The target was a sugar ABC transporter permease from Nostoc, possibly a single domain of it: MASTSNVQITIALQEPGLDDDELQDQTQRLLQQMLELDEVEDASLYREAEAPEGSKSLTGLAVGWLTTQVNAKNIKALMGFLGDRLGNKTIELEIESNGKKLKVKASSRQELEAAIEAAQKFVAG

The starting binder was a nanobody of 115 residues: QVQLQESGGGLVQPGGSLRLSCAASGSIADLDSAGWYRQPPGKQREWVATIRKDGTPYYADSVKGRFAISRDNAKNTVYLQMNDLKPEDTAVYYCNALKGDNLSWGQGTQVTVSS

Co-folded model of the target and the binder:
Amino acid sequence: MASTSNVQITIALQEPGLDDDELQDQTQRLLQQMLELDEVEDASLYREAEAPEGSKSLTGLAVGWLTTQVNAKNIKALMGFLGDRLGNKTIELEIESNGKKLKVKASSRQELEAAIEAAQKFVAG
Amino acid sequence: QVQLQESGGGLVQPGGSLRLSCAASGSIADLDSAGWYRQPPGKQREWVATIRKDGTPYYADSVKGRFAISRDNAKNTVYLQMNDLKPEDTAVYYCNALKGDNLSWGQGTQVTVSS
């Protein structure tokens, strides 16, 4: 089995009280911050054709959604970065590894840390 | 506060090339990442390319192989070389730059690709 264990993580930001333009601005800012991290192999905004059901968009982009590729060894560092940005925001995560998917929802740093542990076990197992 | 100004837009035929420039009023070497986004007519602004502080580039799938982002810290300028342009590339192109949590935007430059 190859030791290069890149995982795909899909991130959906949820912020009650923001309109779609404000939420997408936050998502674009997050994308640009993530691409500066050495731990992130790749990241991009979700296009409408690939977006989950119920996404809002007129232009082919899913509002509040982005995806990233990280090496499995860097999952903890990425999740720490997300925790520092989360504040009181709710995020939904889908972690895909070896054809298996784990979905988690976190609305605090503490919940995100629990999700990190679950994700690390998921990828290892 | 960093101010950004785009230039280099214009009218070009399909298959043609343009080079966009984004000049920064402050030192670009102090910025984290810089990027290009575009807003096609009647659509939301979409991501095109980002270049890290260390020069590593990232591209949207729709432009990979055709566009190249670069930065020249000595000239305080970020560039977008656009080759093999298509009508779908018609948009107002915006540059941006990140410093910490602050993302600054330029005012945009129009690119029109038509026969």

Residues are numbered sequentially along each chain, without an antibody numbering scheme. The site centered on a target helix offering polar Q28, Q32 and Q33, hydrophobic L31 and L35, and charged D25, R29 and E36. A loop led from there to a strand carrying D42, S44 and L45, and R85 lay in another helix. The nanobody met this surface with its framework and all three binding loops, CDR1 to CDR3. All structures and binding outcomes here were computed predictions, not measurements.

## Mutant 1: positions 32, 33 and 52

The edits were D to N at position 32, S to F at position 33 and R to N at position 52. In CDR1, D32 sat near the like charge of target E36, and S33 hydrogen-bonded to target Q32. In CDR2, R52 bonded to the backbone of target L35 and E36 and formed a salt bridge with target D38.

This mutant was dropped, being predicted to bind far worse. It had no reliable pose on the target, and the loss could not be assigned to any one edit.

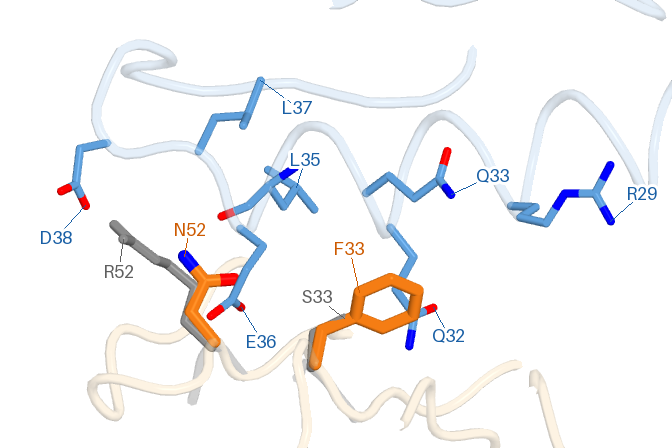
R to N at position 52 and S to F at position 33 are overlaid on the parent's pose near target Q32, L35, E36 and D38, with old side chains gray, new ones orange and target residues blue. These views use one predicted model apiece and draw its polar contacts as dashes; some don't hold up in repeat predictions, and the text doesn't count them.

## Mutant 2: position 52

The single edit was R to I at position 52, replacing the arginine that reached target L35, E36 and D38.

On a quick pass, the edit seemed to hurt predicted binding badly. No dependable pose emerged. The end of a helix exposes backbone carbonyls that suit a positive hydrogen-bond donor, a role isoleucine presumably could not fill.

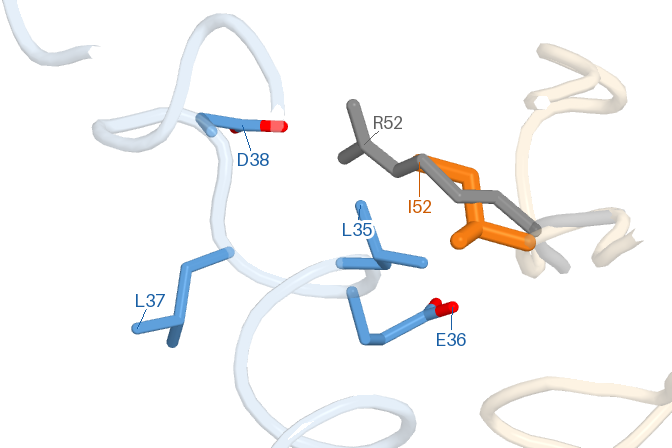
R to I at position 52 is overlaid on the parent's pose beside target L35, E36, L37 and D38.

## Mutant 3: position 33

S to V at position 33 was tried alone. The serine had hydrogen-bonded to both the backbone and side chain of target Q32.

Basically, the edit pushed predicted binding sharply downward. The binder's placement became uncertain. Valine has no hydroxyl, so it probably gave up those bonds without enough compensation in this sequence.

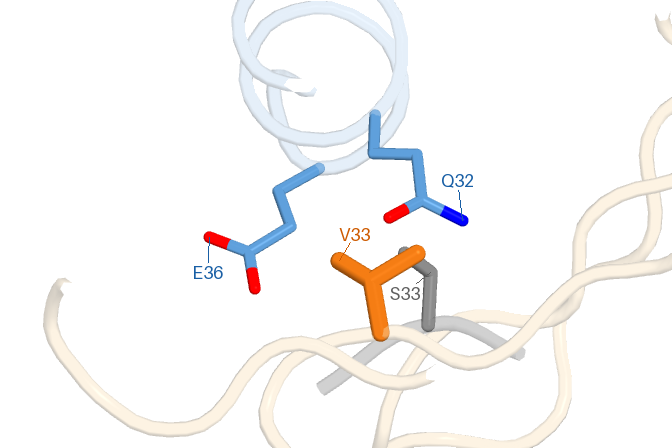
S to V at position 33 is shown with target Q32 and E36.

## Mutant 4: position 103

L to E at position 103 replaced a CDR3 leucine that rested against target R29 and Q32.

With this edit, the modelled complex seemed much more loosely bound, and the starting design remained the parent sequence. No trustworthy contacts could be read. Lost packing and the cost of drawing a charge out of water may both have mattered.

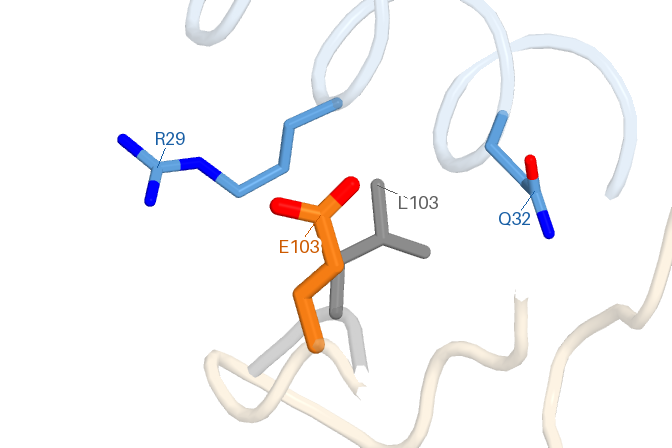
L to E at position 103 is overlaid on the parent's pose near target R29 and Q32.

## Mutant 5: positions 33, 58 and 103

This mutant combined S to V at position 33, Y to F at position 58 and L to E at position 103. S33 had bonded to target Q32, Y58 in CDR2 had lain against target L35 and D42, and L103 had touched target R29 and Q32.

Together, the edits were predicted to favor complex formation, and all three entered the parent sequence.

V33 now leaned on target E36, F58 kept the tyrosine's partners, and E103 formed a salt bridge with target R29. The pose shifted: framework Q44 reached target D21 and the backbone of W47 bonded to target Q28, although binder Y37 lost its packing there and binder R45 neared the like charge of target R29. Two of these edits had each fared very poorly alone, so their value apparently depended on the combination, perhaps through the shifted pose.

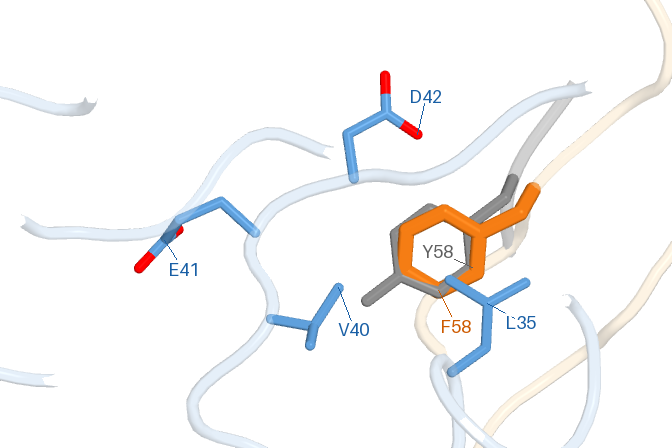
Y to F at position 58 is shown with target L35, V40, E41 and D42.

## Mutant 6: position 50

T to N at position 50 changed a CDR2 residue that sat against target L35.

The asparagine variant was discarded, with far worse predicted binding. It found no settled pose. Threonine's compact, branched shape may have fitted beside target L35 in a way the more polar amide could not.

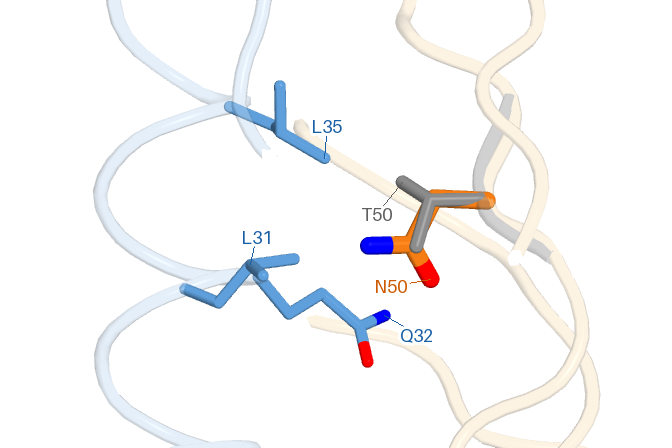
T to N at position 50 is overlaid on the parent's pose near target L31, Q32 and L35.

## Mutant 7: positions 50, 96 and 98

The edits were T to L at position 50, N to F at position 96 and L to I at position 98. T50 had touched target L35, while in CDR3, N96 had hydrogen-bonded to target Q32 and L98 had covered target Q32 and Q33.

At a glance, the set seemed to hurt predicted binding. L50 and F96 both pressed against target Q32, but I98 only grazed the helix, and binder D101 lost its salt bridge with target R85. The added hydrophobic bulk probably did not repay the lost polar bonds.

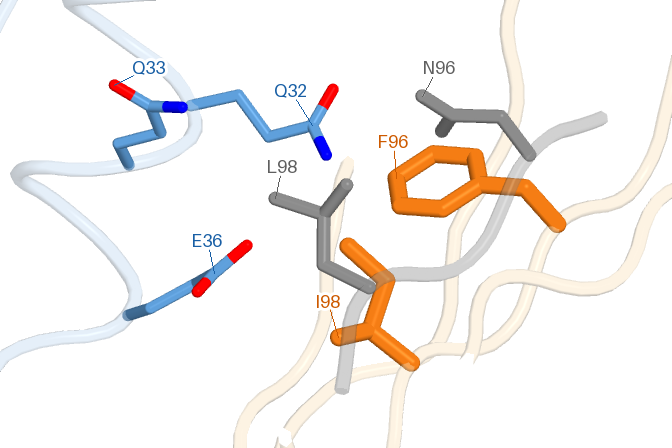
L to I at position 98 and N to F at position 96 are shown with target Q32, Q33 and E36.

## Mutant 8: position 57

P to T at position 57 altered a CDR2 proline that made no consistent contact with the target.

In short, the edit drove predicted binding steeply downward. No clear pose remained, and contacts did not explain why. Proline restricts the backbone, so it may have held neighboring F58 in place.

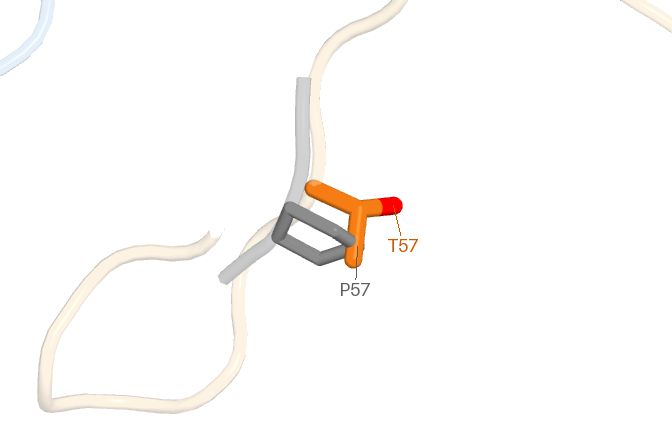
P to T at position 57 is shown, with no target residue near enough to draw.

## Mutant 9: position 100

G to R at position 100 put a long, positive side chain where a CDR3 glycine had only brushed target E36.

With arginine, the modelled complex seemed more loosely bound. R100 hydrogen-bonded to target E36 through its backbone but made no salt bridge. Glycine's small size or flexibility may have been worth more than the added charge.

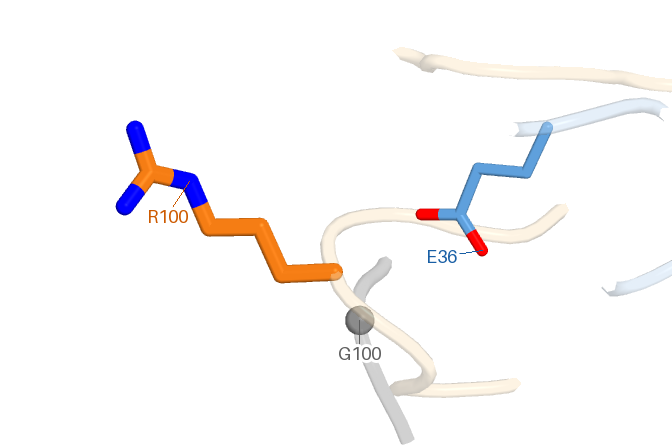
G to R at position 100 is shown with target E36.

## Mutant 10: positions 33, 100 and 101

The edits were V to N at position 33, G to W at position 100 and D to S at position 101. V33 had rested on target E36, G100 had grazed it, and D101 had paired with target R85.

By prediction, the trio strongly disfavored complex formation. No credible pose was found. Removing the salt bridge and crowding CDR3 were plausible causes, but neither was tested separately.

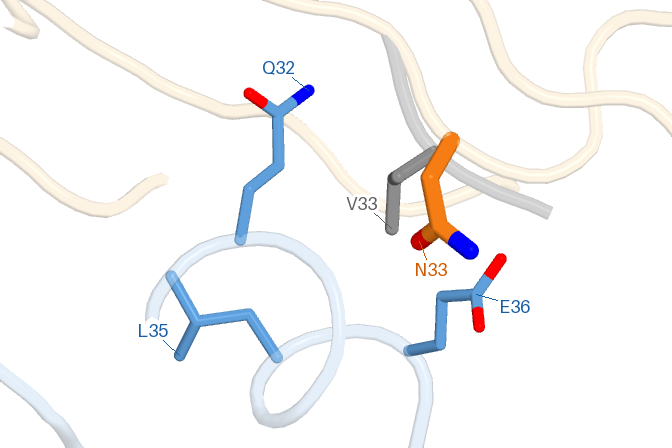
V to N at position 33 is overlaid on the parent's pose near target Q32, L35 and E36.

## Mutant 11: position 50

T to L at position 50 was now made alone, again replacing the threonine beside target L35.

The leucine variant was dropped, as it was expected to bind far worse. Its placement was unresolved. Polar asparagine and nonpolar leucine had both fared poorly, suggesting a constraint on size or shape. The milder loss in mutant 7 indicated that surrounding residues mattered too.

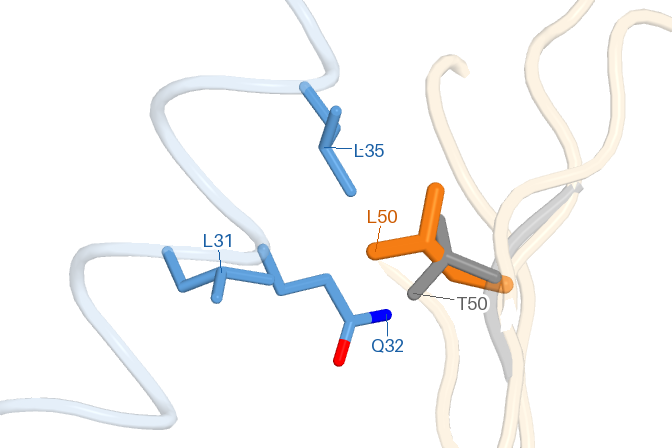
T to L at position 50 is overlaid on the parent's pose near target L31, Q32 and L35.

## Mutant 12: position 58

F to L at position 58 removed the aromatic ring that lay against target L35 and D42.

On a quick reading, the edit seemed to hurt predicted binding severely. The binder had no convincing pose. Leucine is also hydrophobic, so the ring's broad, flat surface was probably what counted.

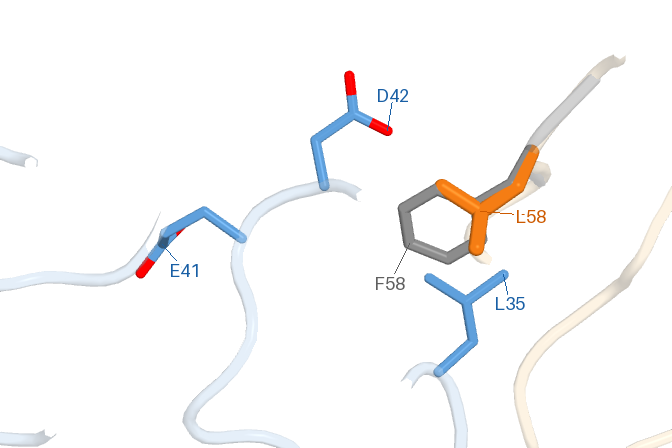
F to L at position 58 is shown with target L35, E41 and D42.

## Mutant 13: position 32

D to G at position 32 removed a CDR1 side chain that touched target E36, acid against acid.

Basically, the edit pushed predicted binding upward, and it joined the parent sequence. G32 scarcely reached target E36, so relief of charge repulsion was the likely reason. Elsewhere, binder Q44 and T50 gained hydrogen bonds to target D25 and Q32 respectively, and binder W47 settled against target L45. In exchange, binder Y37 lost hydrogen bonds to the helix and R45 lost its salt bridge with target D25.

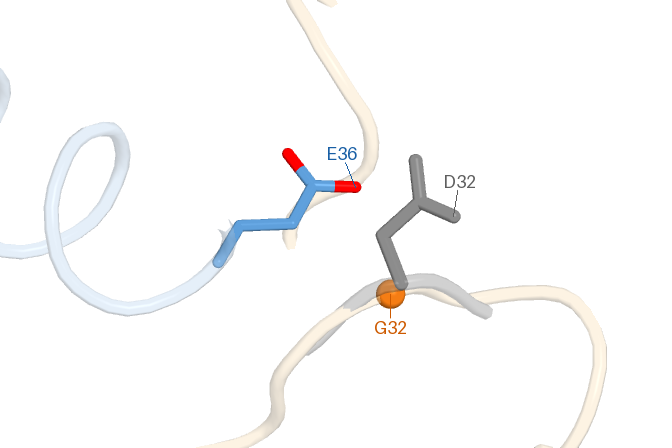
D to G at position 32 is shown with target E36.

## Mutant 14: positions 33, 98 and 101

The edits were V to L at position 33, L to I at position 98 and D to F at position 101. V33 had touched target Q32 and E36, and L98 target Q32 and Q33. D101 had hydrogen-bonded to target R29 and Q33 and paired with target R85.

With these edits, the computed complex seemed far more loosely bound. L33 added contact with target L35 and I98 kept the same partners, but F101 merely leaned on target R85. Framework Q44 and R45 also lost contacts. Losing the aspartate's polar network was a likely cause, though it was not isolated.

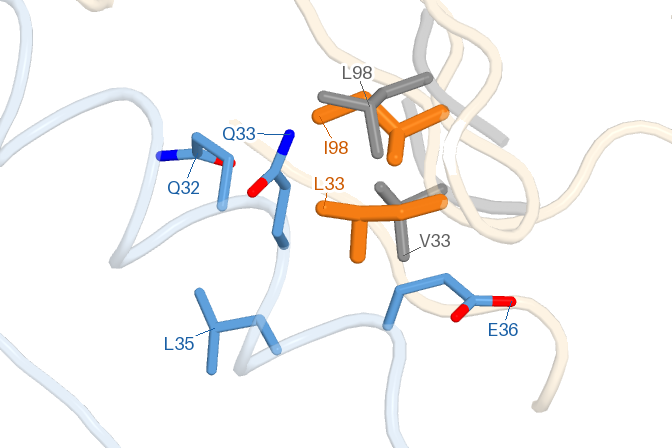
V to L at position 33 and L to I at position 98 are shown with target Q32, Q33, L35 and E36.

## Mutant 15: positions 50, 52 and 59

CDR2 received T to S at position 50, R to G at position 52 and Y to R at position 59. T50 had contacted target Q32 and L35, R52 had bonded to the backbone of target L35, L37 and V40, and Y59 had skimmed target S44.

These edits likely disfavored complex formation, according to the prediction. The binder adopted a different pose, with S50 bonded to target Q28 and only faint contacts from G52 and R59. Losing the arginine anchor may have allowed the move.

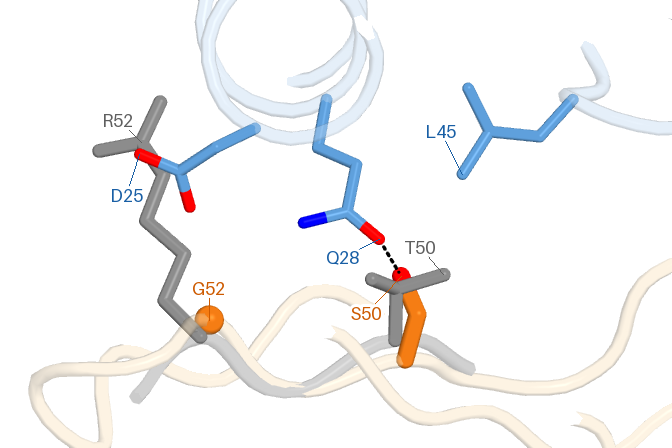
R to G at position 52 and T to S at position 50 are shown near target D25, Q28 and L45, with the parent overlaid on the new pose.

## Mutant 16: positions 35, 58 and 99

The edits were G to Y at position 35, F to Y at position 58 and K to S at position 99. G35 in CDR1 and K99 in CDR3 had lightly touched target Q32 and E36 respectively, while F58 had lain against target L35 and D42.

This mutant was dropped for far worse predicted binding. It gave no reliable pose. Tyrosine 58 had been compatible with the starting pose, so crowding at position 35 was a reasonable but unproven suspect.

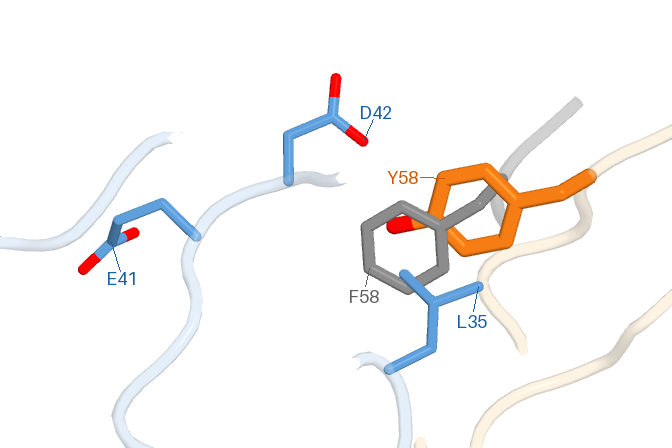
F to Y at position 58 is shown with target L35, E41 and D42.

## What the predictions favored

The best design was mutant 13, predicted to bind far better than the start: QVQLQESGGGLVQPGGSLRLSCAASGSIADLGVAGWYRQPPGKQREWVATIRKDGTPFYADSVKGRFAISRDNAKNTVYLQMNDLKPEDTAVYYCNALKGDNESWGQGTQVTVSS

It carried D to G at position 32, S to V at position 33, Y to F at position 58 and L to E at position 103, and its interface was modelled with confidence.

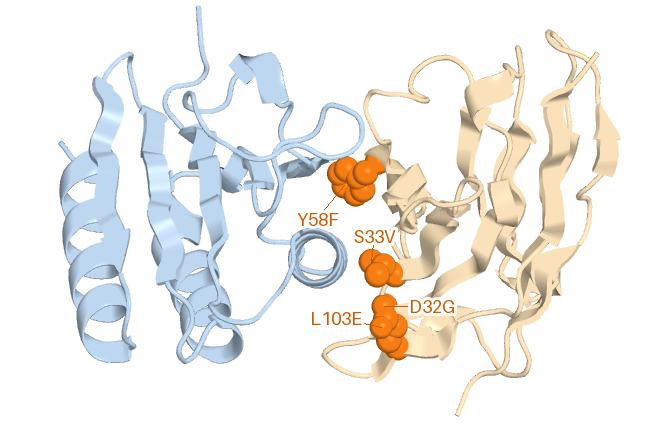
The whole final complex is shown with the target pale blue, the binder pale orange and side chains that differ from the start as orange spheres.

The predictions favored a binder that answered the target's charges: acidic residues at 101 and 103 facing target R85 and R29, and glycine in place of an acid at 32 beside target E36. Around target L35, they favored a compact threonine at 50, an aromatic ring at 58 and an arginine at 52 bonding to exposed backbone. Binder V33, N96 and L98 surrounded target Q32, while framework Q44, R45 and W47, which were never edited, held the helix from target D21 to L31.

The predictions argued against replacing binder R52 or P57, enlarging positions 50 or 100, and combinations that traded polar bonds for hydrophobic bulk. They favored valine at 33 and glutamate at 103 when the two arrived together with phenylalanine at 58, and disfavored either one introduced alone.